The target is the UPF0122 protein HMPREF1983_00499 from Gemella.

Target sequence: MEIEKIIQITQLYDFYSELLSEKQKQYLNDYFFYDLSLTEISENYSISKQAVSNNIKRTVAELEQFEEKLNLIKLNNERLFLLNEIKKITDNRDILDYIYQLEKLEN

Starting minibinder sequence (75 residues): PTKEELIAIARRGIEDAKHANEYVKRIVELMPEDDPLRIKLKAAYDFFEARDAERRHTQSVYRKVLRRVIKQLQQ

All structures and effects are computational, so a prediction, not an assay, decides how each mutant is ranked.

If p.Phe48Ile is tested, it is expected to come out behind the starting binder, which serves as the first template. Phe48, in the binder's third helix, lies against target Ile6, Ile7 and Thr10. With isoleucine there, the complex cannot be modelled with confidence. Both side chains are hydrophobic, so the cause may be shape: isoleucine branches at the β-carbon, close to the backbone, and may fit this surface poorly. The template is unchanged.

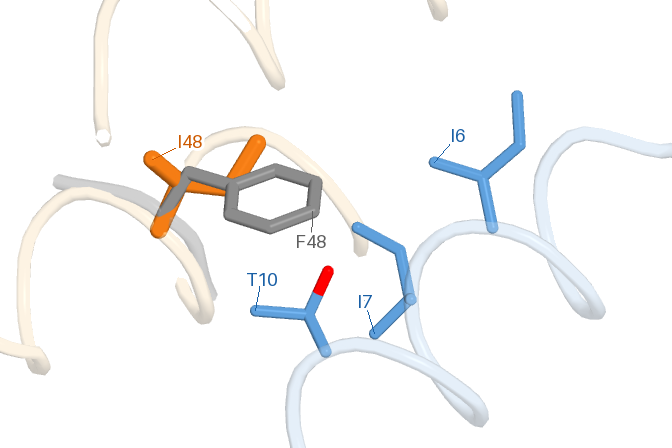
The p.Phe48Ile site, with the old side chain in gray, the new one in orange, and target Ile6, Ile7 and Thr10 in blue. Only one of the repeated predictions is pictured each time, with dashes for its possible hydrogen bonds; the description keeps to bonds found in a majority of the models.

The p.Val65Phe + p.Gln72Glu mutant is no different from the template in predicted binding. Both positions are in the binder's fourth helix. Phe65 meets the same target residues as valine, Ile3 and Ile6, while Glu72 replaces a glutamine that has no stable contact and brings a negative charge near target Glu2. Nearby, target Ile6 exchanges binder Val61 for Lys64 as a partner, and binder Ser60 moves from target Phe33 to Tyr34, losing its hydrogen bond to the Phe32 backbone. The mutations could each be neutral or could offset one another, and neither is kept.

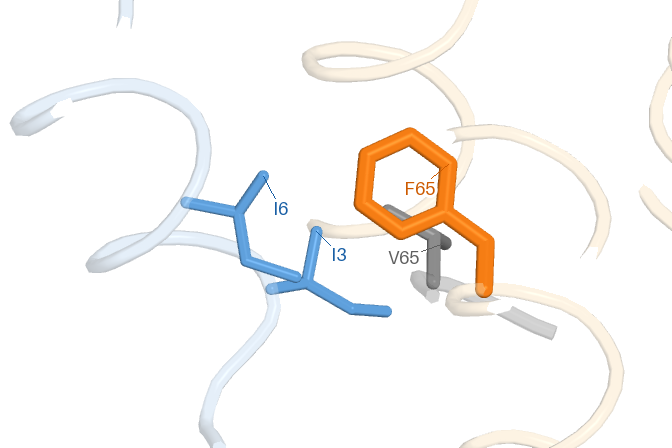
The p.Val65Phe site with target Ile3 and Ile6.

Introducing p.Phe47Met + p.Phe48Val into the binder lowers its predicted affinity. In the template, these adjacent third-helix rings together cover target Ile6, Ile7, Thr10 and Gln11, whereas the mutant has no reliable placement. Lost hydrophobic surface and another β-branched residue at position 48 are plausible causes, but their shares cannot be separated. The pair is discarded.

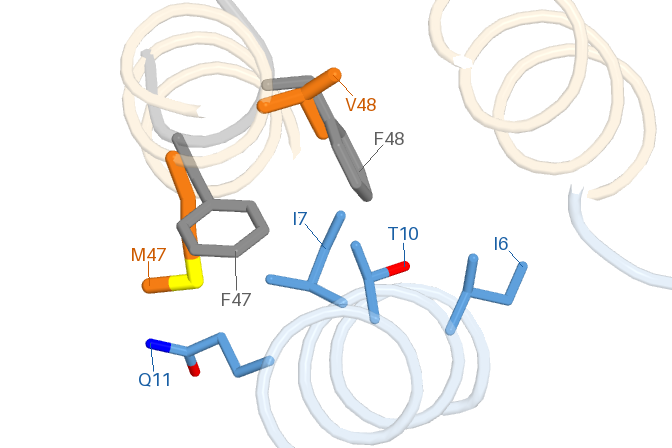
The p.Phe47Met + p.Phe48Val sites with target Ile6, Ile7, Thr10 and Gln11.

It would seem that p.Arg51Trp leaves computed affinity about where it was. Arg51, in the loop after the binder's third helix, rests against target Thr10 and Asp14 and forms a salt bridge with the latter. Tryptophan keeps both neighbours and also reaches target Phe33, although the salt bridge is gone and binder Val61 parts from target Ile6. The broad ring may make up in packing what is lost in charge pairing. Arg51 stays.

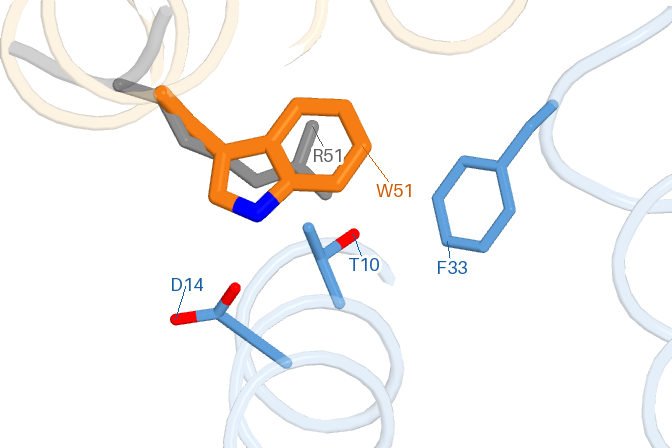
The p.Arg51Trp site with target Thr10, Asp14 and Phe33.

With p.His57Ile, the binder is predicted to grip the target about as well as the template does. His57, in the same binder loop, lies against target Phe33 and Tyr34, while isoleucine finds no consistent partner. Its neighbours may compensate: binder Thr58 now meets target Tyr34, and both Thr58 and Ser60 hydrogen-bond to the backbone of target Phe33. Binder Val61 again loses target Ile6. The mutation is not retained.

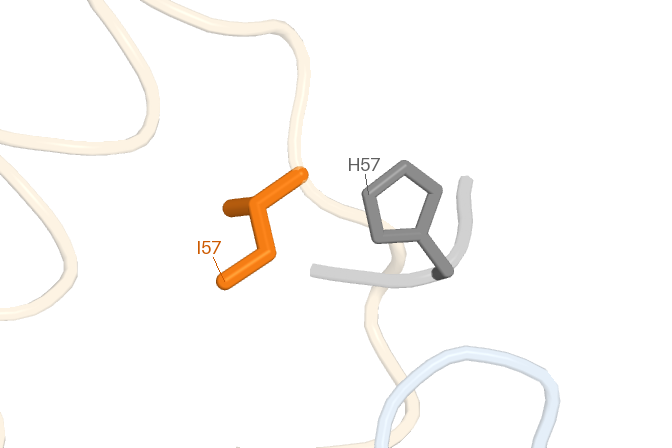
The p.His57Ile site, with the old binder superimposed on the new pose and no target residue near enough to draw.

For p.Ser60Asn, the computed effect on binding is essentially null. Ser60, early in the binder's fourth helix, hydrogen-bonds to the target backbone at Phe32 and Asp35 and touches Phe33 and Asp35. Asparagine bonds instead to the backbone of target Phe33 and lies along Phe33, Tyr34 and Asp35, while binder Val61 releases target Ile6. Either small polar residue appears able to serve this stretch of backbone. The template keeps serine.

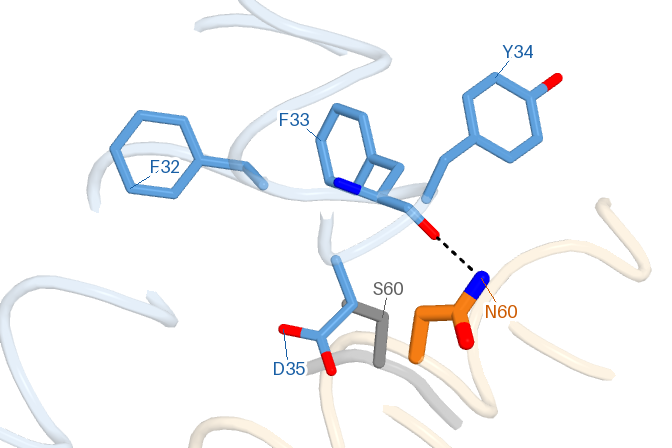
The p.Ser60Asn site with target Phe32, Phe33, Tyr34 and Asp35.

If p.Phe48Leu is tested, it is predicted to come out ahead of the template. Where phenylalanine spans target Ile6, Ile7 and Thr10, leucine contacts only Ile7. Binder Lys64 takes over from Val61 against target Ile6, and binder Ser60 no longer rests against target Asp35. The smaller footprint does not itself explain the gain. Leucine favors helices and lacks the β-branch of isoleucine and valine, so it may let the third helix sit more comfortably on the target. This mutant becomes the template.

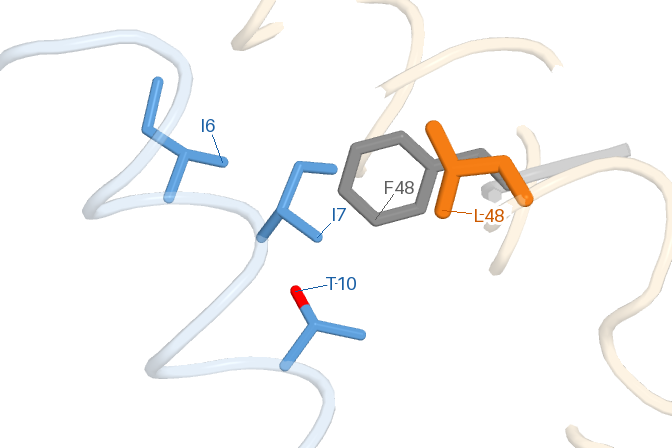
The p.Phe48Leu site with target Ile6, Ile7 and Thr10.

The p.Arg67Asn mutant is modelled as a much weaker binder than the new template. Arg67, in the binder's fourth helix, forms a salt bridge with Asp35 in a target loop. The shorter, neutral asparagine makes no lasting contact, and the binder shifts on the target. This suggests that the charge pair helps to position the helix in this template, which keeps Arg67.

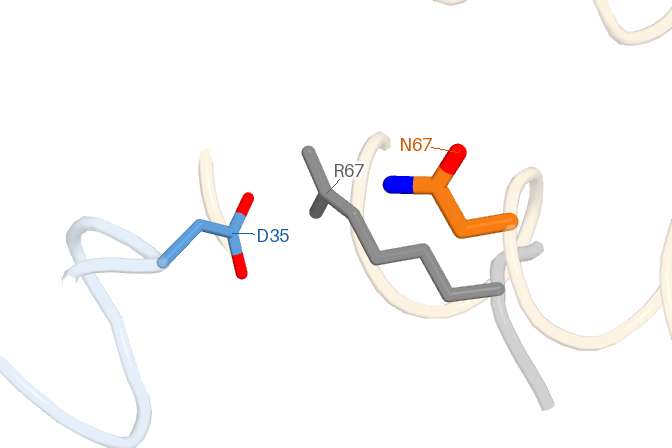
The p.Arg67Asn site with target Asp35.

Introducing p.His57Glu sharply lowers predicted affinity. Binder His57 sits against target Phe33 and Tyr34, and the glutamate mutant yields no trustworthy complex. Since isoleucine is tolerated here in the starting binder, loss of the histidine ring is unlikely to be the whole cause. More probably, a carboxylate is ill suited to an aromatic patch that adjoins target Asp35. The mutation is dropped.

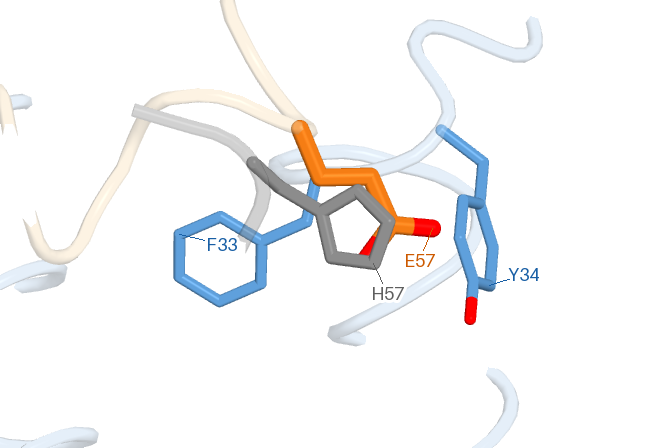
The p.His57Glu mutant superimposed on the earlier design's pose, with target Phe33 and Tyr34.

It would seem that p.Arg51Met + p.Arg67Lys leaves modelled affinity far lower. The template's Arg51 and Arg67 pair with target Asp14 and Asp35, respectively, and Arg51 also touches target Thr10. The mutant cannot be placed with confidence. Methionine removes one positive charge, while lysine keeps the other on a shorter side chain with fewer hydrogen-bond donors. Either change or both could be responsible, and neither is carried forward.

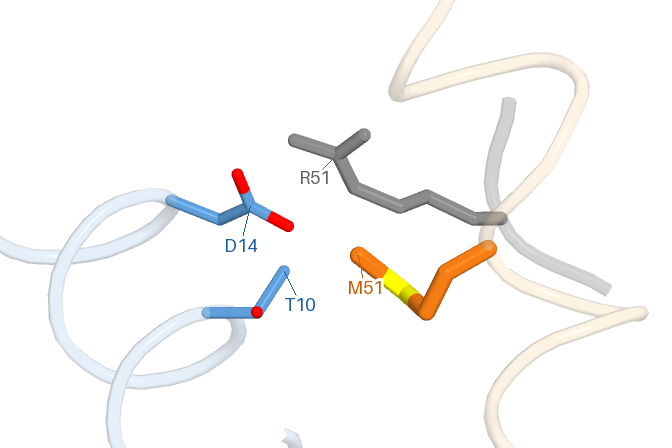
The p.Arg51Met site, with the mutant superimposed on the earlier design's pose and target Thr10 and Asp14 drawn.

With p.Arg55Tyr + p.His57Leu, the binder's predicted grip is about the same. In this comparison, neither arginine nor tyrosine at binder loop position 55 holds a steady contact. Leu57 lies against target Phe33 and Tyr34 just as histidine does, consistent with an aromatic patch that accepts different uncharged partners. The template is unchanged.

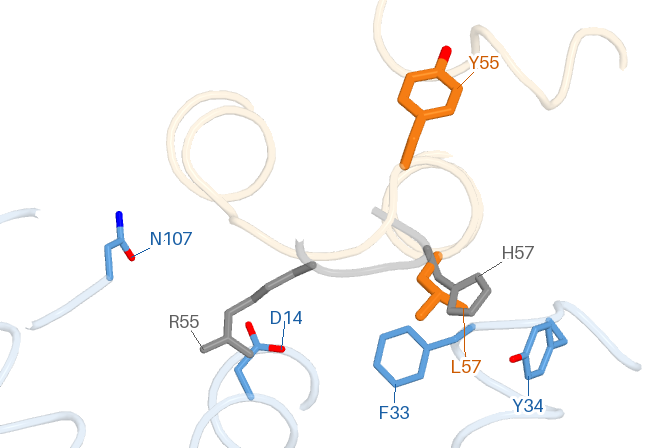
The p.Arg55Tyr + p.His57Leu sites with target Asp14, Phe33, Tyr34 and Asn107.

For p.Arg56Glu, the predicted effect on binding is favorable. Arg56, in the binder loop, has no stable partner on the target, and glutamate only grazes target Phe33, so direct contacts do not explain the gain. One possibility is that reversing a charge in this arginine-rich region eases repulsion within the binder and steadies the loop. Glu56 joins Leu48 in the template.

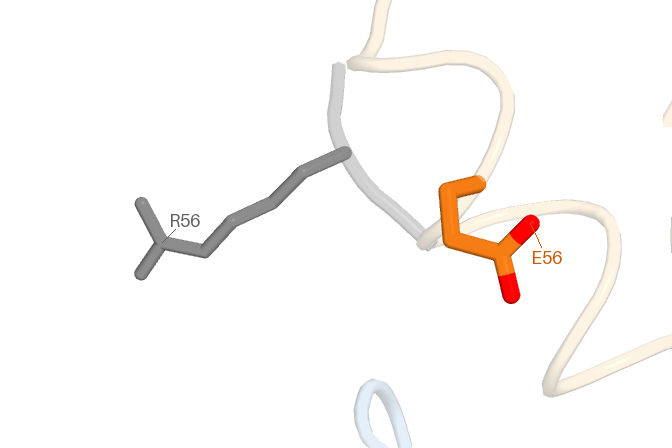
The p.Arg56Glu site, with the old binder superimposed on the new pose and no target residue near enough to draw.

If p.Leu48Arg is tested, it is expected to fall far behind this template. Binder Leu48 makes a nonpolar contact with target Ile7, and no dependable bound arrangement emerges with arginine. A long, charged side chain would probably have to shed water against this hydrophobic surface, at considerable cost. Leu48 is retained.

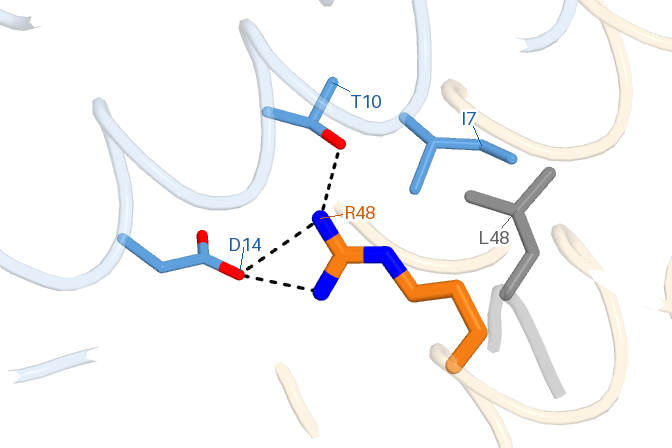
The p.Leu48Arg site with target Ile7, Thr10 and Asp14.

The p.Ala44Ser mutant is predicted to bind much more weakly than the template. Ala44 lies one turn before Leu48 in the binder's third helix and also meets target Ile7. Serine adds only a hydroxyl group, yet the binder's placement becomes uncertain. The hydroxyl may lack a hydrogen-bond partner in this nonpolar contact, and serine also supports a helix less well than alanine. Ala44 stays.

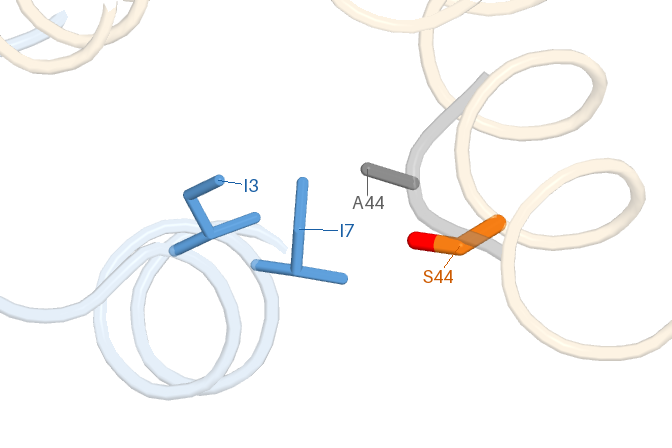
The p.Ala44Ser mutant superimposed on the earlier design's pose, with target Ile3 and Ile7.

Introducing p.Arg63Tyr + p.Arg68Ala into the binder raises its computed affinity. Both mutations remove salt bridges from the fourth helix. Arg63 pairs with target Asp35, which tyrosine only brushes. Arg68 pairs with target Glu2 and lies against Glu2 and Ile3, whereas alanine makes glancing contact with target Met1, Ile3 and Ile6. Meanwhile binder Lys64 leaves target Tyr31, replaces binder Ser60 in hydrogen-bonding to the backbone of target Phe32, and gains a salt bridge with target Asp35. This rearrangement may outweigh the losses, although neither mutation can be credited alone. Both enter the template.

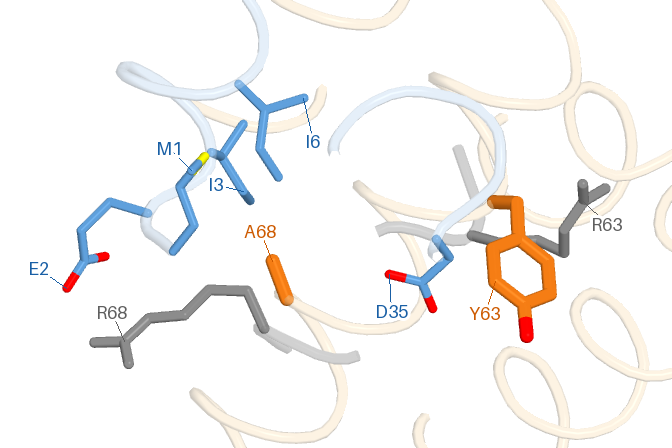
The p.Arg63Tyr + p.Arg68Ala sites with target Met1, Glu2, Ile3, Ile6 and Asp35.

It would seem that p.Arg51Ile leaves predicted affinity much lower. Binder Arg51 touches target Thr10 and forms a salt bridge with target Asp14, while the isoleucine mutant gives no convincing complex. The tolerance of tryptophan, albeit in the starting binder, suggests that charge is not the only consideration. Isoleucine probably offers neither the ion pair of arginine nor the reach and surface of a large ring. The mutation is not kept.

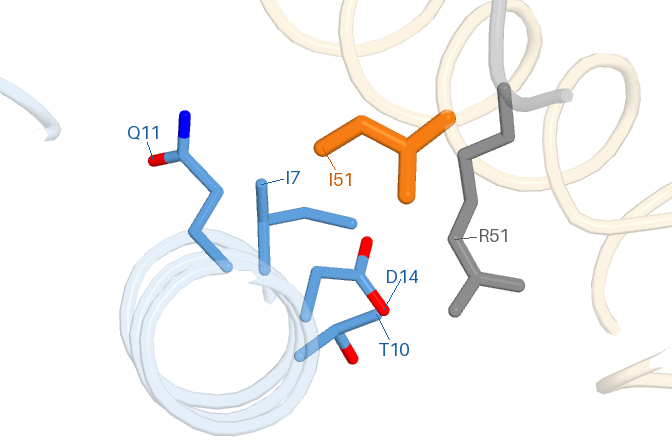
The p.Arg51Ile mutant superimposed on the earlier design's pose, with target Ile7, Thr10, Gln11 and Asp14.

The best design of the series carries p.Phe48Leu + p.Arg56Glu + p.Arg63Tyr + p.Arg68Ala. It ranks far above the starting binder in predicted binding, and its interface is modelled with confidence.

Final sequence: PTKEELIAIARRGIEDAKHANEYVKRIVELMPEDDPLRIKLKAAYDFLEARDAEREHTQSVYYKVLRAVIKQLQQ

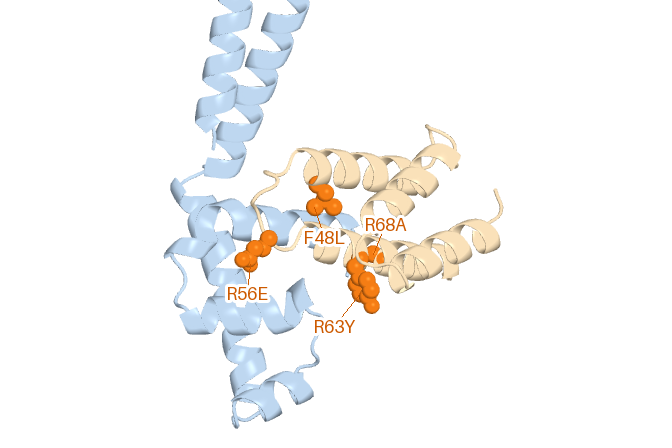
The whole final complex, with the target in pale blue, the binder in pale orange, and side chains that differ from the start as orange spheres.

The predictions favor a binder that covers the target's hydrophobic residues with well-fitted nonpolar side chains and meets the flanking acidic residues with selected positive charges. Binder Ala44, Phe47 and Leu48 converge on target Ile7, with Phe47 extending to target Thr10 and Gln11. Alanine is preferred to serine at position 44, and leucine is the best residue tried at position 48. A second patch, target Phe33 and Tyr34, is covered by binder His57, helped by Val61 on Phe33. Uncharged replacements appear acceptable at position 57.

Around these patches, binder Lys40 pairs with target Glu4, and binder Arg51 and Arg55 both engage target Asp14 in the final model. Binder Lys64 lies against target Ile6 and Phe32, bonds to the Phe32 backbone and pairs with Asp35. Binder Arg67 has no steady contact in that model, but the large penalty for asparagine in an earlier template argues for keeping it. Not every arginine is needed, as the predictions favor glutamate at binder position 56 and the combination of Tyr63 with Ala68. They disfavor β-branched or positively charged residues at binder position 48, a hydroxyl at position 44, isoleucine at position 51 and a negative charge at position 57.